Client: The target is an AD domain-containing protein from Brachionus, possibly just one domain of it: MTEAIDPSYLYQHLKKYVEIQLKSRKKETKVGWVYTIDPVSLSYVLVEFMSDEPKNVTVIMGEEVAQVKILPVTDIDENTYSSIQNKLHSLFSESVGLDQNLKAELINEEFLIKRRNELIKWLNKNRLPVKLDTYENNENLSVINILDTVFIKPPYEEQTCESTNEIILDRVQNLIKNLN

The starting minibinder is: QLSYDELVRQAVEAAKKGDPEKVNELFEEYARRYRAEHGANPLFVQSLRLFFRAIFFLFRAFARRRQ

Computed backbone of the complex, before any changes:
Amino acid sequence: MTEAIDPSYLYQHLKKYVEIQLKSRKKETKVGWVYTIDPVSLSYVLVEFMSDEPKNVTVIMGEEVAQVKILPVTDIDENTYSSIQNKLHSLFSESVGLDQNLKAELINEEFLIKRRNELIKWLNKNRLPVKLDTYENNENLSVINILDTVFIKPPYEEQTCESTNEIILDRVQNLIKNLN
Amino acid sequence: QLSYDELVRQAVEAAKKGDPEKVNELFEEYARRYRAEHGANPLFVQSLRLFFRAIFFLFRAFARRRQ
């Protein structure tokens, strides 16, 4: 079930005040503001506030979630609500130094951007002009478009090249092979 | 091989202990496995990065506030 969730469903719940009913035999509930959701396991990170000060963090494993209900926030004045929203946004904004602890090779998107840029330079050096087309709905990734004839999709490998011109396709695939 | 849920559970425990290297190790393992099984889906990878970052930084922020 976790892998079938529409990403837009996750977006609808971010920064919302929610009640999460647990699967336990006691039908226990947890209440808080959604900071983020793991899109695969559907685990939730909730932050609890006293007035506008964050007081507690709870992580609820996706396997424990029975139901999520978005609660109305009509009892909170506008200044407190805005402060909570700002604090949810900024709670980790000063985390640049901690990014190096989570800086693995493994922010897949950053790796793909680097690979794309290296390949673009290599193709230009070999006199193949490149345009960048949109890749699906991701603003940060691109399809490499060579002369409207060869299209190289992430992860920018020989196998992800598409073309109706086998001669140009073979040339581009060999160039990719030589870069690796 | 740990399940995705177990990786998250271990990341939470590592974050509570203030062990950023372990949290990063668990994120790396999760991300490598996700890419192998599902390919490079940028929306999910970005959300996954934010999730692990949130776990570590949130528990670290609260540890600093527990004075």

Consultant: Every structure and binding outcome here is a prediction, with no experimental measurement behind it.

Client: The first trial changes the binder's F to V at position 27, R to L at 32 and V to S at 45. Is predicted binding up, down or flat?

Consultant: Flat. Neither version settles convincingly on the target, so there are no reliable contacts to compare. The starting design remains the current lead.

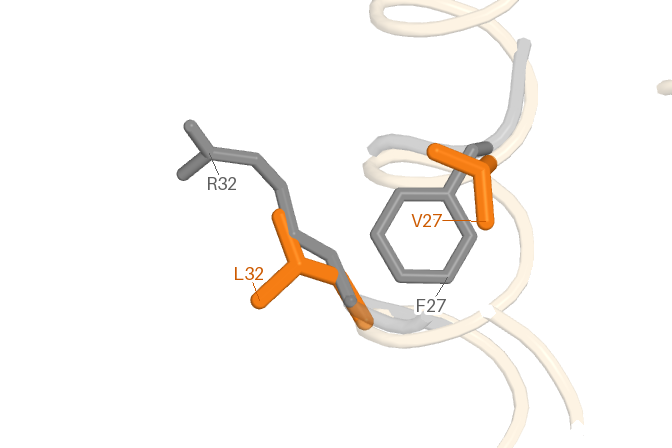
F to V at 27 and R to L at 32, old binder overlaid on the new pose, with old side chains gray, new ones orange and no target residue (blue elsewhere) near enough to draw. These views use one predicted model apiece and draw its polar contacts as dashes; the text follows the consensus of the predictions, so the two can differ.

Client: Any predicted penalty from Y to V at position 4, I to Y at 55 and F to W at 62?

Consultant: Yes, a penalty, so all three are dropped. The binder's placement is still uncertain, and contacts cannot explain the decline.

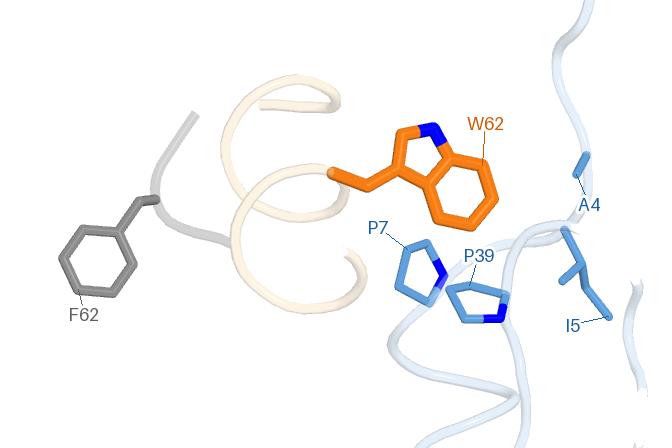
F to W at 62, old binder overlaid on the new pose, with target A4, I5, P7 and P39.

Client: I'm considering ordering A to Y at position 61. Should it bind better or worse?

Consultant: Far better, by prediction. The binder now has a credible pose, with Y61 in its third helix resting against target L91. The large ring probably supplies an anchoring surface that alanine's methyl group cannot. This becomes the current lead.

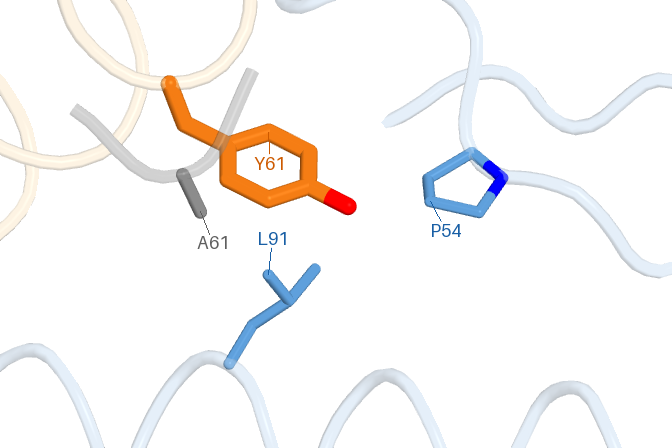
A to Y at 61, with target P54 and L91.

Client: Tell me if F to R next door, at position 62, compromises modelled binding.

Consultant: Yes, severely. The phenylalanine lies against target P54, K55, N56 and V57. Arginine keeps P54 and V57 and hydrogen bonds to the K55 backbone, but the pose shifts. Binder S47 loses target P39, and binder R66 loses its hydrogen bond to target N56. A positive charge seems a poor fit beside proline and valine, and F62 stays.

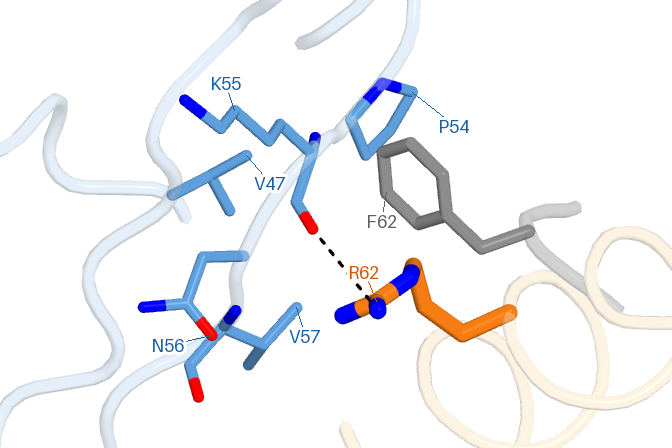
F to R at 62, with target V47, P54, K55, N56 and V57.

Client: Predicted binding after F to D at position 51, F to R at 57 and F to L at 59: up, down or flat?

Consultant: Sharply down, so none is kept. In the current lead, F51 covers target T36, I37, D38, S43 and V45, F57 meets L91, E94 and S95, and F59 meets V57 and V59. Without these third-helix rings, no dependable pose remains. Putting charges into packed sites is a plausible cause, but the blame cannot be divided among the changes.

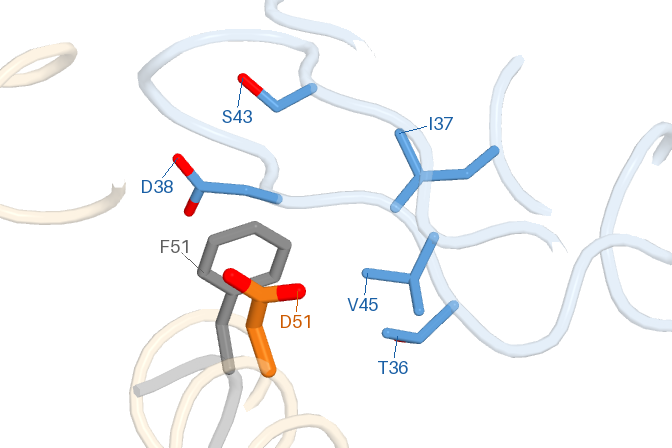
F to D at 51, with target T36, I37, D38, S43 and V45.

Client: Any computed penalty from R to N at position 32?

Consultant: None, and no bonus either. Neither side chain at this second-helix position makes lasting contact with the target, which probably explains the indifference. R32 stays.

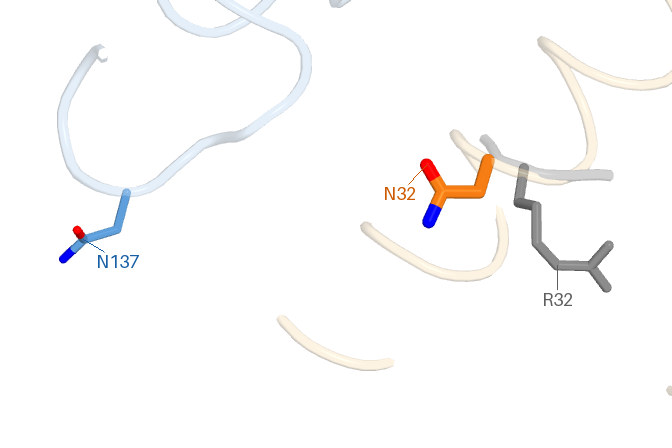
R to N at 32, with target N137.

Client: If I order F to L at position 44, should I expect better or worse binding?

Consultant: Better, the predictions say. In the third helix, phenylalanine touches target P39, whereas leucine reaches both P39 and V40. Binder L48 also gains contact with P39. The smaller, branched side chain seems to nestle more easily against this hydrophobic loop, and L44 joins the current lead.

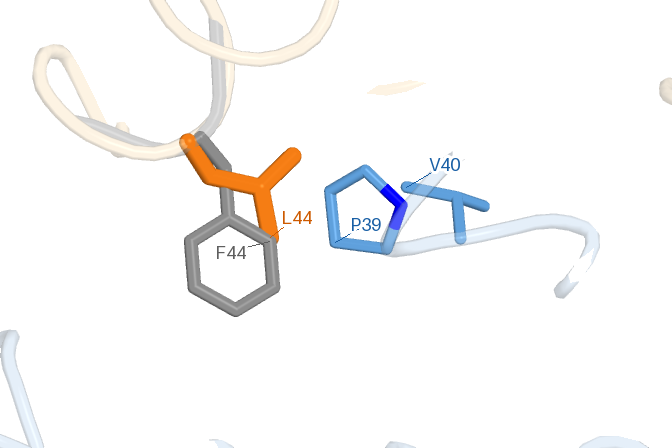
F to L at 44, old binder overlaid on the new pose, with target P39 and V40.

Client: Tell me if Y to H at position 30 compromises predicted binding.

Consultant: No, it is intact. Like tyrosine, histidine in this second-helix spot hydrogen bonds to target D38 and touches V40, though it loses the bond to the S41 backbone. The pose shifts, separating binder R9 from target E64 and binder L48 from target V40. Those losses apparently cost little, but with no gain, Y30 stays.

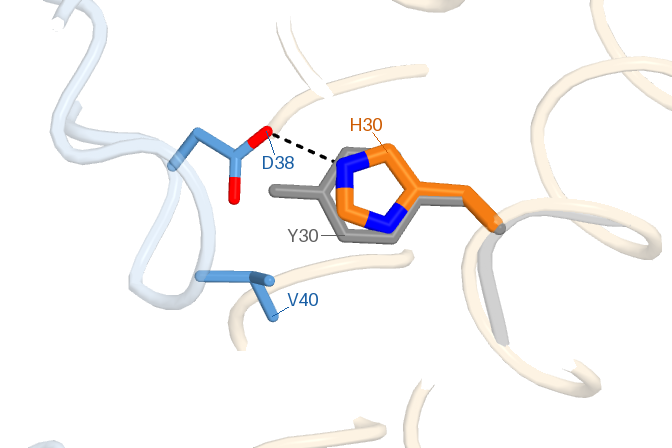
Y to H at 30, old binder overlaid on the new pose, with target D38 and V40.

Client: Next are Q to R at position 46, A to Q at 54 and F to M at 62. Up, down or flat?

Consultant: Predicted binding is up, and all three third-helix changes enter the current lead. Alanine 54 touches only target Y35, while glutamine adds T36 and F92 and hydrogen bonds to T36. M62 keeps target P54, K55 and V57 but gives up N56. Position 46 only grazes target L106, and now N108 too.

As the pose shifts, binder D5 gains a hydrogen bond to target S43, and binder Y61 bonds to target E53 and K87. Binder R9 loses its salt bridges to target E63 and E64, and binder L48 leaves target V40. Glutamine's longer reach may help, but no single change can take the credit.

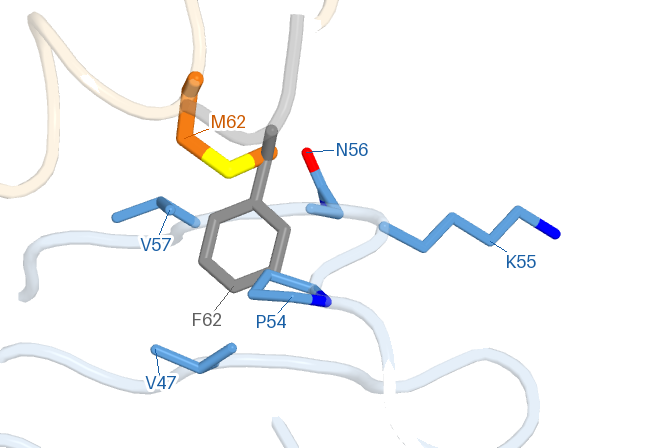
F to M at 62, with target V47, P54, K55, N56 and V57.

Client: Any predicted penalty from D to Q at position 5, R to E at 53 and Y to L at 61?

Consultant: Yes, a heavy one, so they are discarded. Y61 hydrogen bonds to target E53 and K87 and packs against P54, K87 and L91, whereas leucine merely brushes L91. Binder position 53 trades faint contacts for a negative charge near target D99. In the first helix, Q5 keeps most of aspartate's contacts and removes a like-charge pairing with target E63. Losing tyrosine is the main suspect, given its earlier effect, though this trial does not isolate it.

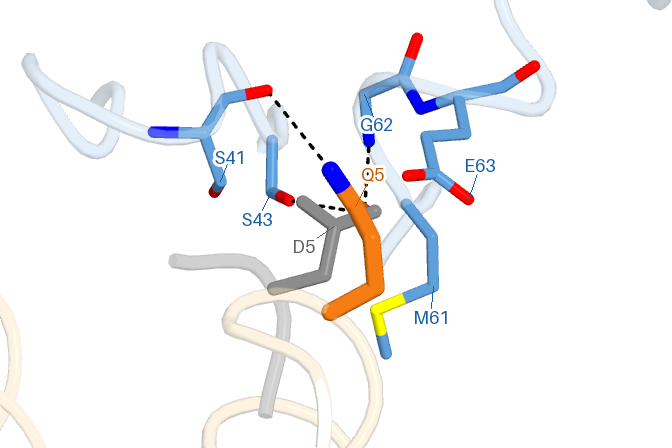
D to Q at 5, with target S41, S43, M61, G62 and E63.

Client: Would a variant with R to Y at position 35, L to V at 48 and R to E at 65 bind better or worse?

Consultant: Neither; it is predicted to be about the same. Position 35 has no stable target contact either way. V48 keeps target P39 and adds V40. Position 65 swaps a salt bridge with target E53 for like charges close together, and binder D5 loses its bond to target S43. These effects may be small or may cancel. The current lead stands.

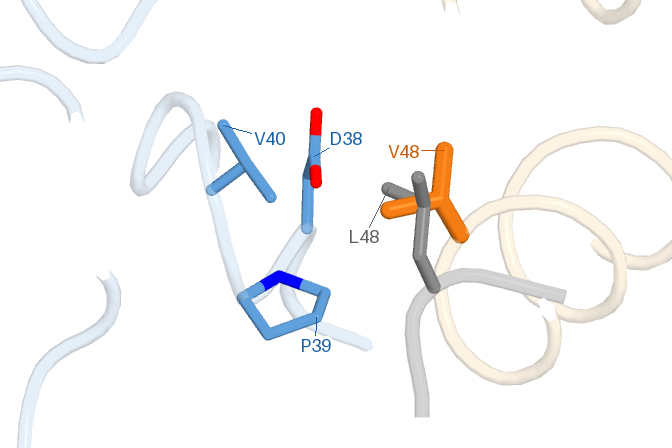
L to V at 48, with target D38, P39 and V40.

Client: Tell me if A to P at position 40 compromises modelled binding.

Consultant: No, it holds steady. Neither residue engages the target, and this binder loop apparently accommodates proline's rigidity. A40 stays.

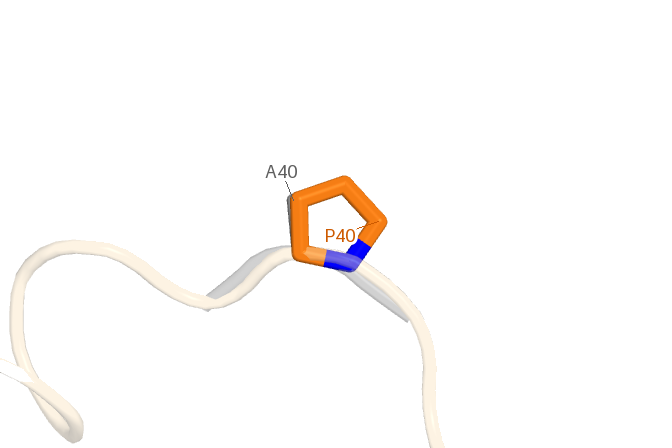
A to P at 40, old binder overlaid on the new pose, with no target residue near enough to draw.

Client: Predicted binding after V to L at position 45: up, down or flat?

Consultant: Flat. Although it lies in the third helix beside L44, neither residue here holds a target contact, so the extra carbon presumably has nothing to grip. V45 stays.

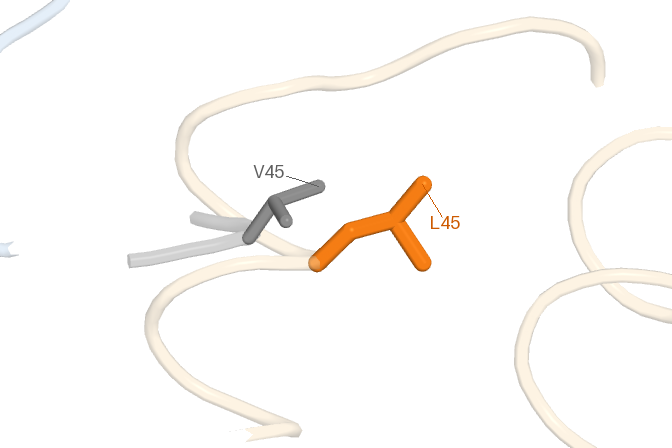
V to L at 45, with no target residue near enough to draw.

Client: Any computed penalty from R to D at position 65?

Consultant: None, nor any benefit. Arginine's salt bridge to target E53 disappears, and aspartate makes no steady replacement contact. With glutamate also tolerated earlier, this bridge near the helix end looks dispensable, perhaps because water competes for it. R65 stays.

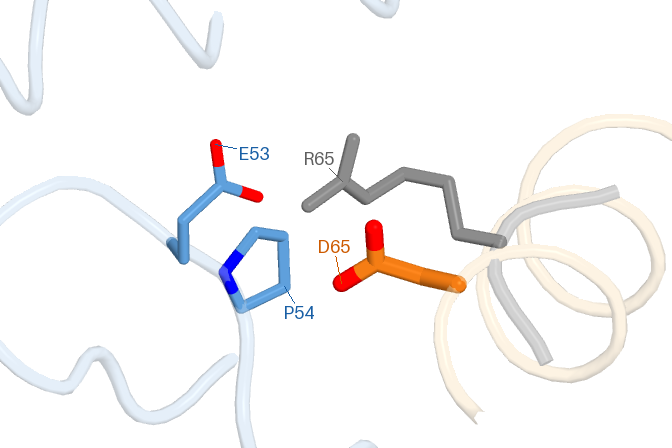
R to D at 65, with target E53 and P54.

Client: Suppose I order Y to H at position 30, now on this current lead. Better or worse?

Consultant: About the same, by prediction. Histidine keeps the hydrogen bond to target D38 and the contact with V40, but loses packing on D38 and the S41 backbone bond. The pose shifts, bringing binder P20 against target L106 and I107, and binder E21 against target K103, without a net gain. Y30 stays.

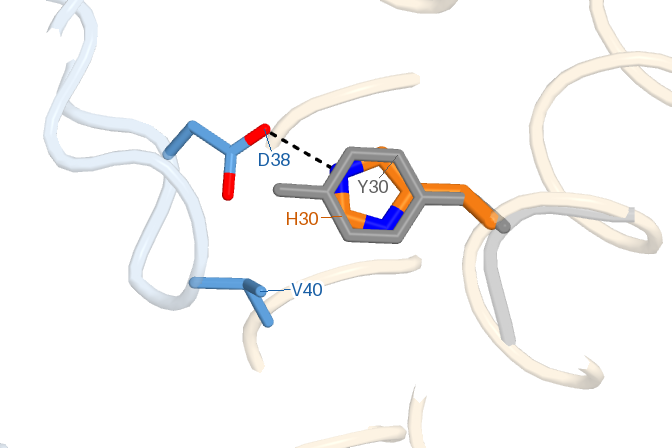
Y to H at 30, old binder overlaid on the new pose, with target D38 and V40.

Client: Which design is best overall?

Consultant: The one carrying L44, R46, Q54, Y61 and M62. It has a confidently modelled interface and is predicted to bind far better than the start: QLSYDELVRQAVEAAKKGDPEKVNELFEEYARRYRAEHGANPLLVRSLRLFFRQIFFLFRYMARRRQ

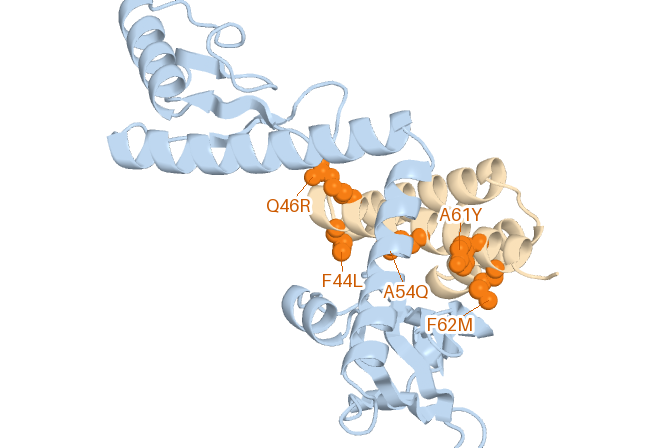
The whole final complex, with the target pale blue, the binder pale orange and side chains that differ from the start as orange spheres.

Client: What does this target want from a binder?

Consultant: The predictions favor a largely hydrophobic face on the third helix, edged with hydrogen bonds. The clearest preference is tyrosine at 61, packing on target L91 and bonding to E53 and K87. Leucine beats phenylalanine at 44, against target P39 and V40. Position 62 suits an uncharged hydrophobic residue, phenylalanine or methionine, against target P54 and V57.

The phenylalanines at 51, 57 and 59 appear important as a group, and glutamine at 54 fits target Y35, T36 and F92, though its own contribution is untested. On the second helix, either tyrosine or histidine at 30 can bond to target D38.

The predictions argue against arginine at 62 and, less directly, against charges at 51 and 57 or shrinking Y61. They suggest little to gain from the substitutions tried at binder positions 32, 40, 45 and 65.